Residue replacements in a minibinder against a ubiquitin-like protease domain

The target is a ubiquitin-like protease family profile domain-containing protein from Mesangiospermae.

Target sequence: MRKSKADEKILSYNDVVLRRSDLHILSGPYFLNDRIIEFYFSYLSSCHPSQDILLVPPSIAFWIIQCPVAEALGDFIEPLHLPDKTLVIFPVNDNDDVDRAEGGSHWSLLAYYRNANLFVHHDSCRSMNAAPAKQLYKGIAGYMGSSGSASEASFLECTNSPMQDNGYDCGLYATAIARVICNWHVNHKNADTNDLWFSAVKEQVSPSAVASMRGEILALIRDLMARH

Starting binder sequence: RRRRLSEAQQQRKYFRAARYNMREFHRRFKRNPAFRKIFKNADNMSDEEVEQLLDDNDEYLDDDDRRFFLNFVEFRKFFRRDDDDDDDDDQ

In silico complex, binder last:
């Protein structure tokens, strides 16, 4: 059988196509796939229409990591207009198989903030993705533009990120952290920037909040299906 | 051109095109070492110069590789920032 019920297209949201198998993933204790991450990133973008925030799709972040020729990176990165962005958020996956869209086992998050000129890696599994996150940083840092003659952006592996307490919620931790960072940026009142989003992330991204978020994403998809 | 895409619409259009081009780019670089050399030589070339480059390397490219390379050059041009009179607004 070339096409199963699991492959049935159930929703197209901002050109992200979700399938029935994606509902199954959200309904149980399963790893999120790149389609669900991309869907939620697209949803967050719609909630925060500010032009200075960029939420990068998983496939784009993956190909920046896996690009076989450094000279080609510019062709894929230039259209992102990174110098115009204050906040740029990348999902990080440990997939190293370019022929498989769903080959990885762990999601984490890399976030750039222009005012600190800093990339921060949040990993709910003790820096498991530090290597692919560092590779993404090395591929992208030179394209952020300069704040004058300032040095290239720095990289911080955040050791105090929220930690998952099960083996399958890493994608939900990544999306929850992304949500908190976006809300922090939009609602920031010029308070002390030394702490950035770290207190907000620590306070808001708990195991119970993450468990609730799985149901929230599923409900959101079902509501959108009913309106299309 | 009468209708302009919003920045969000243009970004989504880019993401669709980029997924295809990144996958095909990687597959071809993996399977055809000559493709890497040819790609490096194509930067900033006119359409006529690109066609000549592909003709000069015809023995290393099948018709499918040639078609992809031409499409990739168009992808690059289309998504290139073409707002020279708007550069001041970005600063």
């Amino acid at each position: 059988m070339r096409k199963s019920k699991a492959d049935e297209k159930i929703l197209s949201y901002n050109d992200v196509v979700l399938r029935r198998s994606d509902l199954h993933i959200l309904s149980g204790p399963y790893f999120l796939n790149d389609r669900i991450i991309e869907f939620y990133f697209s949803y967050l973008s719609s909630c925060h229409p500010s032009q200075d925030i960029l939420l990068v799709p998983p496939s784009i972040a993956f190909w920046i990591i896996q690009c076989p020729v450094a000279e080609a990176l510019g062709d894929f990165i230039e259209p992102l207009h990174l110098p115009d962005k204050t906040l740029v958020i990348f999902p990080v996956n440990d997939n190293d198989d370019v022929d498989r869209a769903e080959g990885g086992s762990h999601w984490s998050l890399l976030a750039y903030y222009r005012n600190a000129n800093l990339f921060v890696h949040h990993d709910s599994c003790r820096s498991m993705n530090a290597a692919p996150a560092k590779q993404l940083y090395k591929g992208i840092a030179g394209y952020m533009g300069s704040s004058g003659s300032a040095s290239e952006a720095s990289f911080l592996e955040c050791t105090n990120s929220p930690m998952q307490d099960n083996g399958y919620d890493c994608g939900l931790y990544a999306t929850a952290i992304a949500r908190v960072i976006c809300n922090w940026h939009v609602n920031h009142k010029n308070a002390d920037t030394n702490d950035l989003w770290f207190s907000a992330v620590k306070e808001q991204v708990s195991p119970s909040a993450v468990a609730s978020m799985r149901g929230e994403i599923l409900a959101l998809i079902r509501d959108l299906m009913a309106r299309h | 051109r009468r209708r302009r895409l919003s920045e969000a619409q243009q970004q989504r259009k880019y993401f669709r095109a980029a997924r295809y081009n990144m996958r095909e780019f990687h597959r071809r670089f993996k399977r055809n070492p000559a493709f890497r050399k040819i790609f490096k030589n194509a930067d900033n070339m006119s359409d006529e110069e690109v066609e000549q480059l592909l003709d000069d390397n015809d023995e290393y490219l099948d018709d499918d590789d040639r078609r992809f390379f031409l499409n990739f050059v168009e992808f690059r041009k289309f998504f290139r920032r073409d707002d020279d009179d708007d550069d001041d607004d970005d600063q």

All structures and binding outcomes described here are computed, and none has been measured.

When the binder's Arg16 to Leu and Phe29 to Glu replacements are applied, its hold on the target should weaken greatly. In the first helix, Arg16 forms a salt bridge with target Asp15, and Phe29 lies against target Pro68 and Val69. The variant cannot be placed reliably. Losing the bridge or bringing a charge to a nonpolar patch could be responsible, and the starting design remains the current lead.

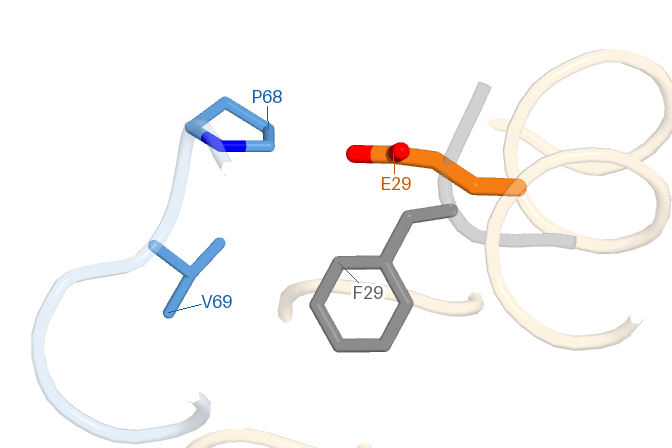
Phe29 to Glu near target Pro68 and Val69, with the old side chain gray, the new one orange and target residues blue. These views use one predicted model apiece and draw its polar contacts as dashes; the text follows the consensus of the predictions, so the two can differ.

The Phe25 to Leu variant is built from the current lead and is predicted to be much the stronger binder. Leucine keeps this first-helix position against target Phe76 but exchanges target Ala72 for Val69. Binder Tyr14, Ala18 and Asn21 gain packing on Phe76, though some contacts elsewhere lapse. The smaller side chain may let the helix settle closer around that ring. Leu25 is carried forward.

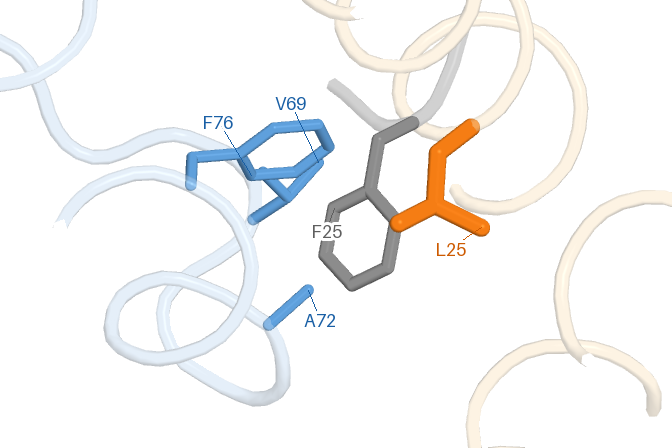
Phe25 to Leu with target Val69, Ala72 and Phe76.

With Phe72 to Arg, predicted binding gets much worse. Phe72, in the binder's fourth helix, rests on target Asp75 and Phe76. Arginine makes a salt bridge with Asp75 but gives up the packing, which suggests that the ring is worth more than the charge pair. Phe72 stays.

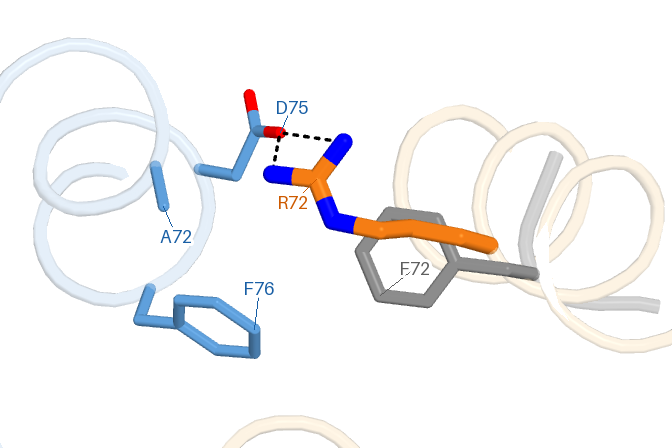
Phe72 to Arg with target Ala72, Asp75 and Phe76.

The pairing of Tyr14 to Leu with Phe15 to Met is worth a look, because it severely impairs modelled binding. In the first helix, Tyr14 touches target Phe76, Pro79 and Leu80 and hydrogen bonds to the Phe76 backbone, while Phe15 covers target Pro57 and Ile60. No dependable arrangement emerges for the variant. Aliphatic chains may cover this surface less well than rings, but the two effects cannot be separated. Both are discarded.

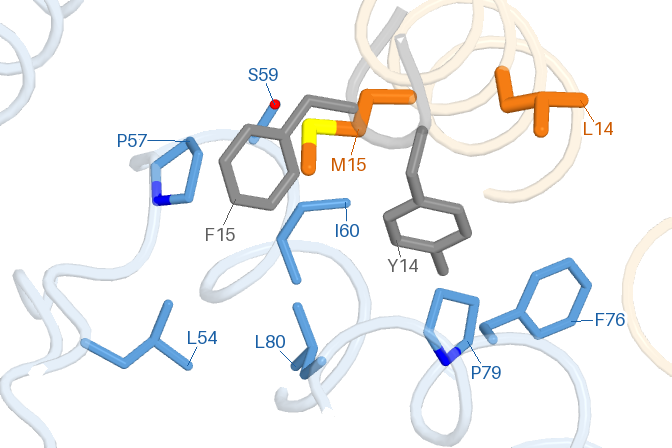
Tyr14 to Leu and Phe15 to Met near target Pro57, Ile60, Phe76, Pro79 and Leu80.

If the binder is given Met22 to Ser, it is expected to bind better. Met22 reaches from the first helix to target Ile60, Trp63 and Phe76. Serine keeps the two aromatic partners, while binder Tyr14 and Ala18 take over Ile60 and binder Leu25 moves from target Val69 to Trp63. Removing bulk seems to let the neighbors fit this hydrophobic surface better. Ser22 joins the current lead.

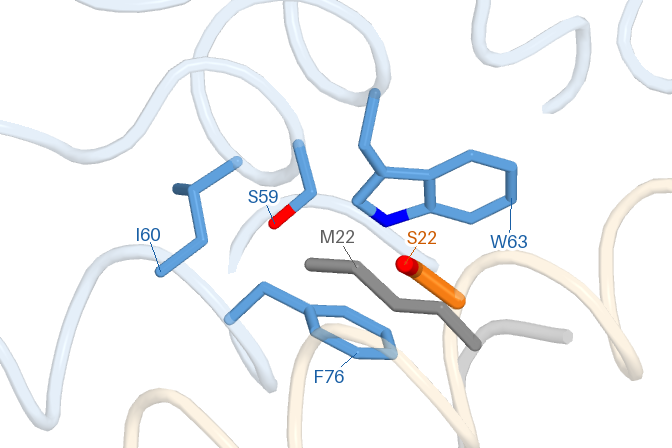
Met22 to Ser with target Ser59, Ile60, Trp63 and Phe76.

When Arg66 to Lys is applied, binding should persist essentially unchanged. Neither side chain at this fourth-helix position touches the target consistently, and the positive charge is conserved. Binder Tyr14 loses target Ile60 without evident cost. Arg66 is retained.

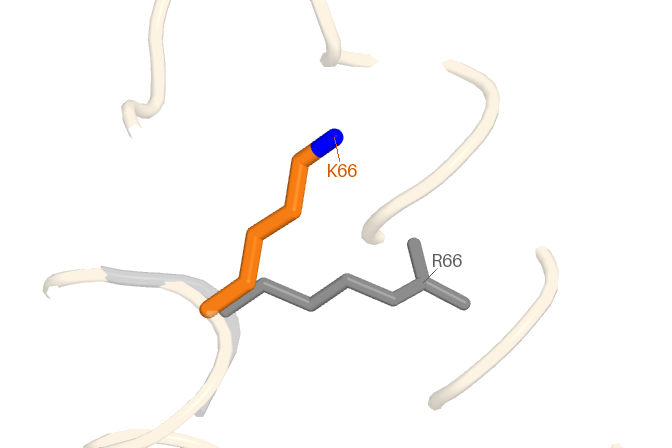
Arg66 to Lys, with no target residue near enough to draw.

The Tyr14 to Phe variant, made from the current lead, is predicted to be neither stronger nor weaker. Phenylalanine cannot hydrogen bond to the target's Phe76 backbone, but it still meets Ile60, Phe76, Pro79 and Leu80. The ring therefore appears to matter more than the hydroxyl. Tyr14 stays.

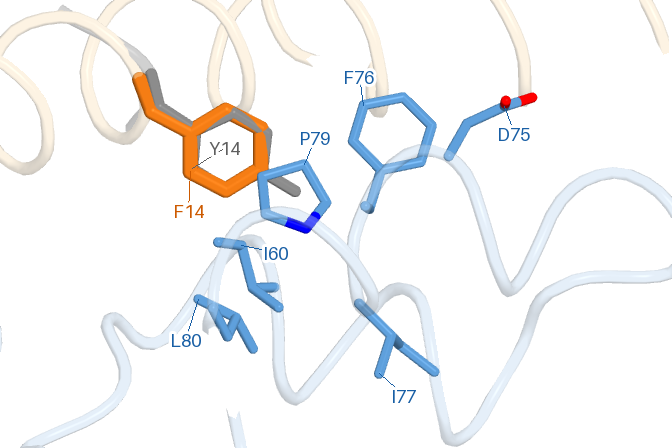
Tyr14 to Phe with target Ile60, Phe76, Pro79 and Leu80.

With Arg28 to Tyr, predicted binding gets far worse. Arg28 sits in the first helix with no lasting target contact, yet the variant has no reliable position on the target. The contacts do not explain this, and the replacement is dropped.

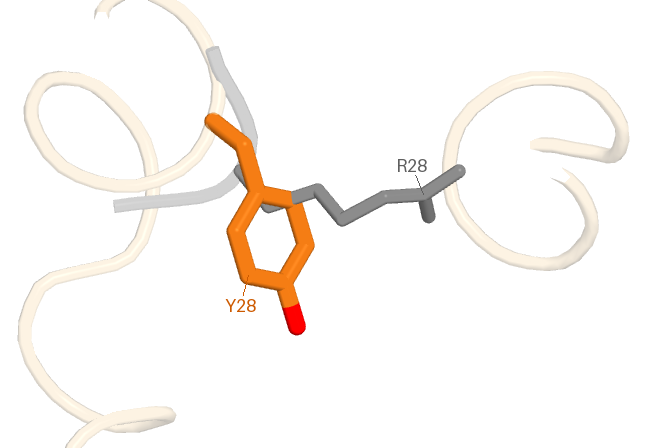
Arg28 to Tyr, with no target residue within drawing range.

Arg36 to Thr together with Phe72 to Tyr is worth a look, because it improves modelled binding. In the second helix, Arg36 lies against target Pro68 and Val69 and hydrogen bonds to the Pro68 backbone, whereas threonine only grazes Val69. Tyr72 preserves the packing on target Asp75 and Phe76 and adds a hydrogen bond to Asp75. That bond is a plausible benefit, but neither replacement can be credited alone. Both enter the current lead.

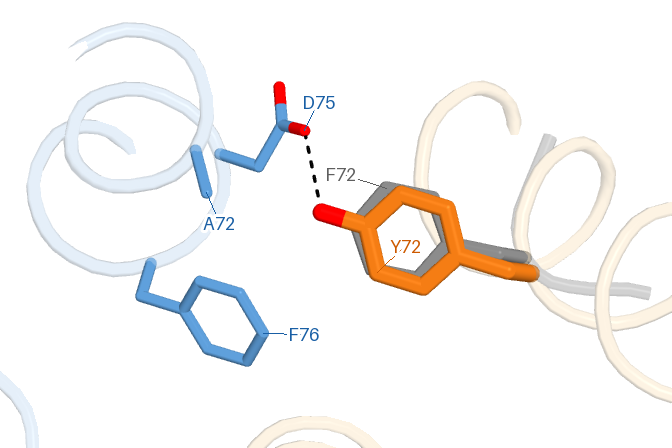
Phe72 to Tyr with target Ala72, Asp75 and Phe76.

If the binder is given His26 to Leu, it is expected to bind worse. Both side chains reach from the first helix to target Phe62, Trp63, Gln66 and Val98, so the contacts offer no explanation. A flat, polar ring may simply suit this partly aromatic, partly polar site better. His26 is kept.

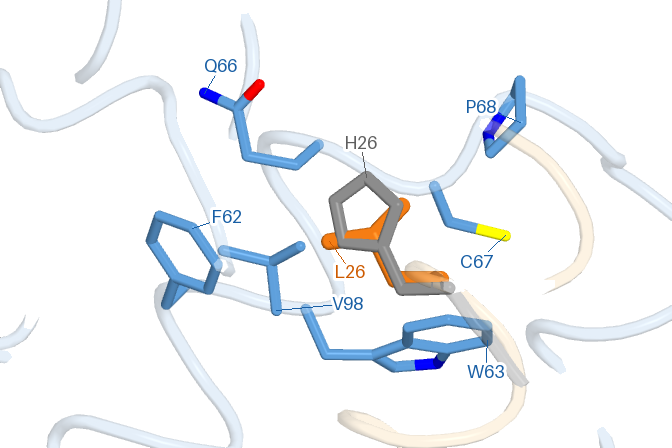
His26 to Leu with target Phe62, Trp63, Gln66 and Val98.

When Asn21 to Tyr is applied, binding should hold about steady. Either residue at this first-helix position touches target Phe76, and the larger ring finds no new partner. Binder Asp43 picks up target Glu71, with no apparent benefit. Asn21 remains.

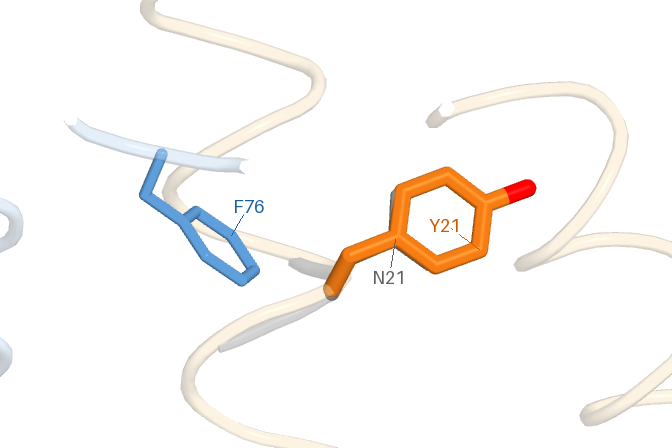
Asn21 to Tyr beside target Phe76.

The variant combining Tyr14 to Phe with Asn21 to Tyr is predicted to bind about as well as the current lead. Both positions stay on target Phe76, although Phe14 loses the backbone hydrogen bond and target Ile60. Binder Arg76 also loses its salt bridge to target Asp75, while binder Asp43 gains target Glu71. The replacements seem as neutral together as apart, and neither is adopted.

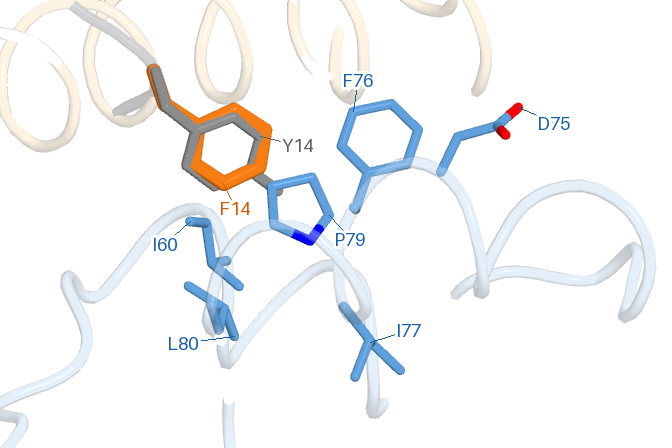
Tyr14 to Phe in the paired variant, with target Ile60, Phe76, Pro79 and Leu80.

With Asp43 to His, predicted binding stays roughly where it was. This loop aspartate has no regular partner in the current lead, whereas histidine rests against target Glu71. The added contact is probably too peripheral to matter, and Asp43 stays.

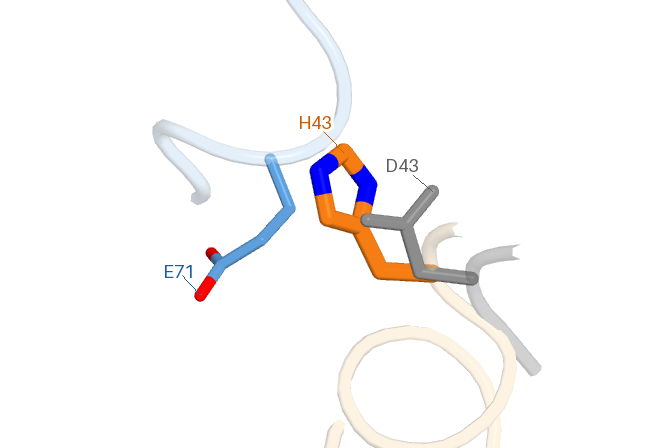
Asp43 to His beside target Glu71.

Tyr72 to Arg is worth a look, because it sharply impairs modelled binding. Tyrosine's hydrogen bond to target Asp75 and its packing on Asp75 and Phe76 give way to a salt bridge with Asp75. Arginine has now fared badly against both aromatic residues here, supporting the inference that the position needs a ring. Tyr72 is retained.

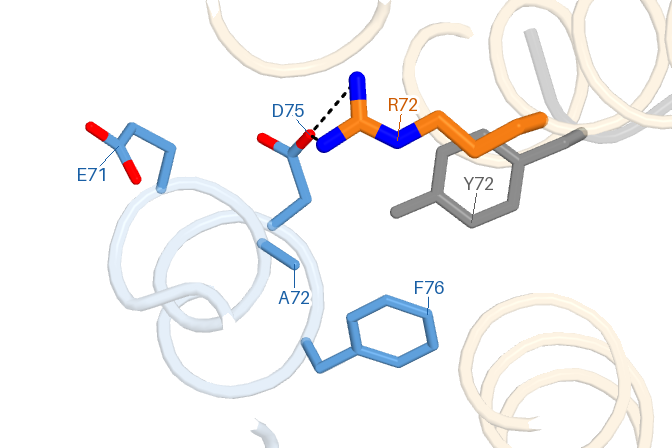
Tyr72 to Arg with target Glu71, Ala72, Asp75 and Phe76.

If the binder is given Glu7 to Gln and Tyr72 to Glu, it is expected to bind far worse. Glu7, early in the first helix, hydrogen bonds to target Gln51, as glutamine could in principle also do. Glu72 removes the ring from target Phe76 and brings a negative charge toward target Asp75, making it the likelier cause. With two changes and no trustworthy model of the complex, that remains uncertain. Neither is kept.

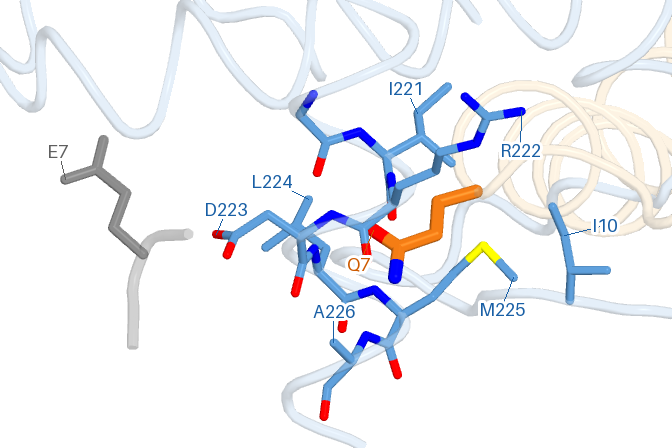
Glu7 to Gln, with the variant laid onto the earlier design's pose, near target Ile10 and Leu220 through Ala226.

When Arg16 to Glu and Tyr72 to Glu are applied, binding should weaken greatly. Arg16 pairs with target Asp15 and Tyr72 with target Asp75, so each replacement sets an acid opposite an acid. The variant finds no convincing placement. Repulsion at either site, or loss of the ring, could account for this, and the current lead stands.

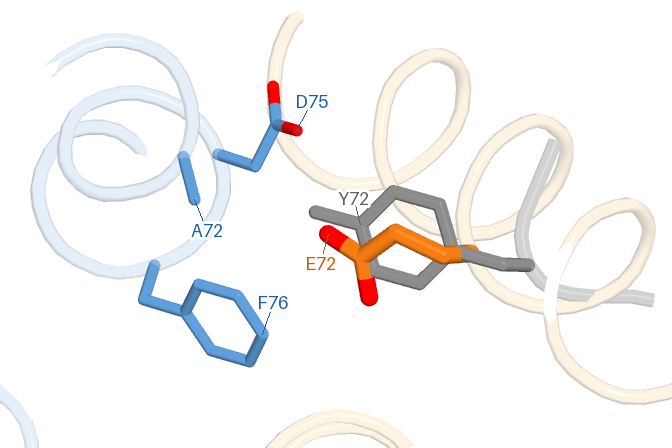
Tyr72 to Glu, with the variant laid onto the earlier design's pose, near target Ala72, Asp75 and Phe76.

The Tyr14 to Phe variant, now built on the lead carrying Thr36 and Tyr72, is predicted to be neither stronger nor weaker. It gives up the backbone hydrogen bond and target Ile60 but keeps packing on target Phe76, Pro79 and Leu80. Again the ring appears sufficient, and Tyr14 is left in place.

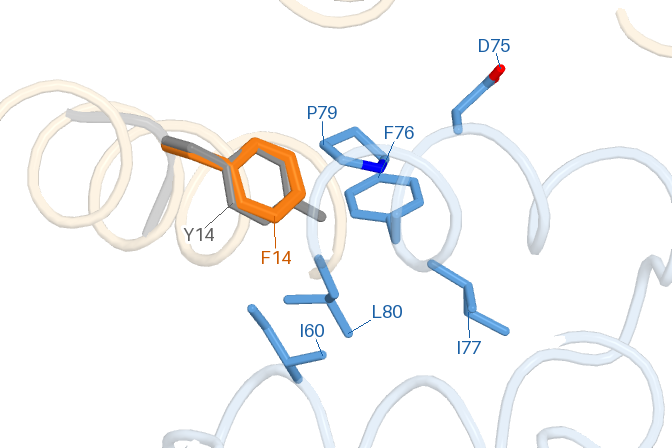
Tyr14 to Phe with target Ile60, Phe76, Pro79 and Leu80.

The best design overall carries Met22 to Ser, Phe25 to Leu, Arg36 to Thr and Phe72 to Tyr. It is predicted to bind far better than the starting design, and its interface is modelled with confidence.

Final binder sequence: RRRRLSEAQQQRKYFRAARYNSRELHRRFKRNPAFTKIFKNADNMSDEEVEQLLDDNDEYLDDDDRRFFLNYVEFRKFFRRDDDDDDDDDQ

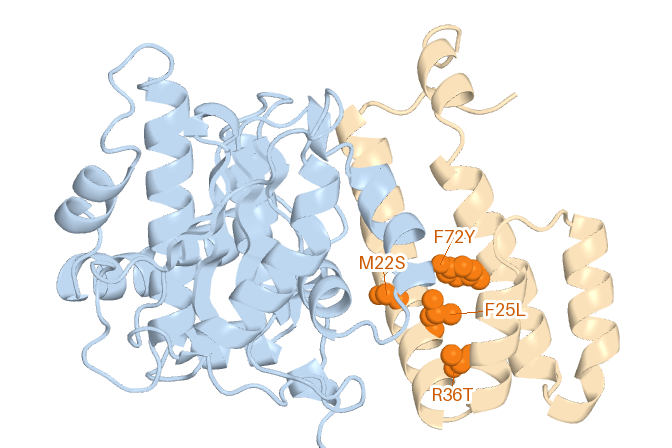
The final complex, with the target pale blue, the binder pale orange and side chains that differ from the start as orange spheres.

The predictions favor a binder that closely surrounds target Phe76 and covers nearby Ile60, Trp63, Pro79 and Leu80. On the binder, they favor modest bulk at positions 22 and 25, where serine and leucine outperform methionine and phenylalanine. They favor rings at position 14, where tyrosine and phenylalanine serve about equally, and at position 72, facing target Asp75 and Phe76. Histidine is preferred to leucine at position 26. Binder Phe15 and Phe29 cover further nonpolar patches, and binder Arg16 pairs with target Asp15, though these were changed only alongside other residues. Binder Arg12, Arg19, Arg27, Lys30 and Arg76 also meet acidic target residues, but their contributions are untested.

The predictions argue against trading the ring at position 72 for a charge, even one that forms a salt bridge, and less directly against placing acids opposite target Asp15 or Asp75. They also disfavor tyrosine at position 28, for reasons the contacts do not reveal. The larger side chains tried at positions 21 and 43 bring no predicted gain.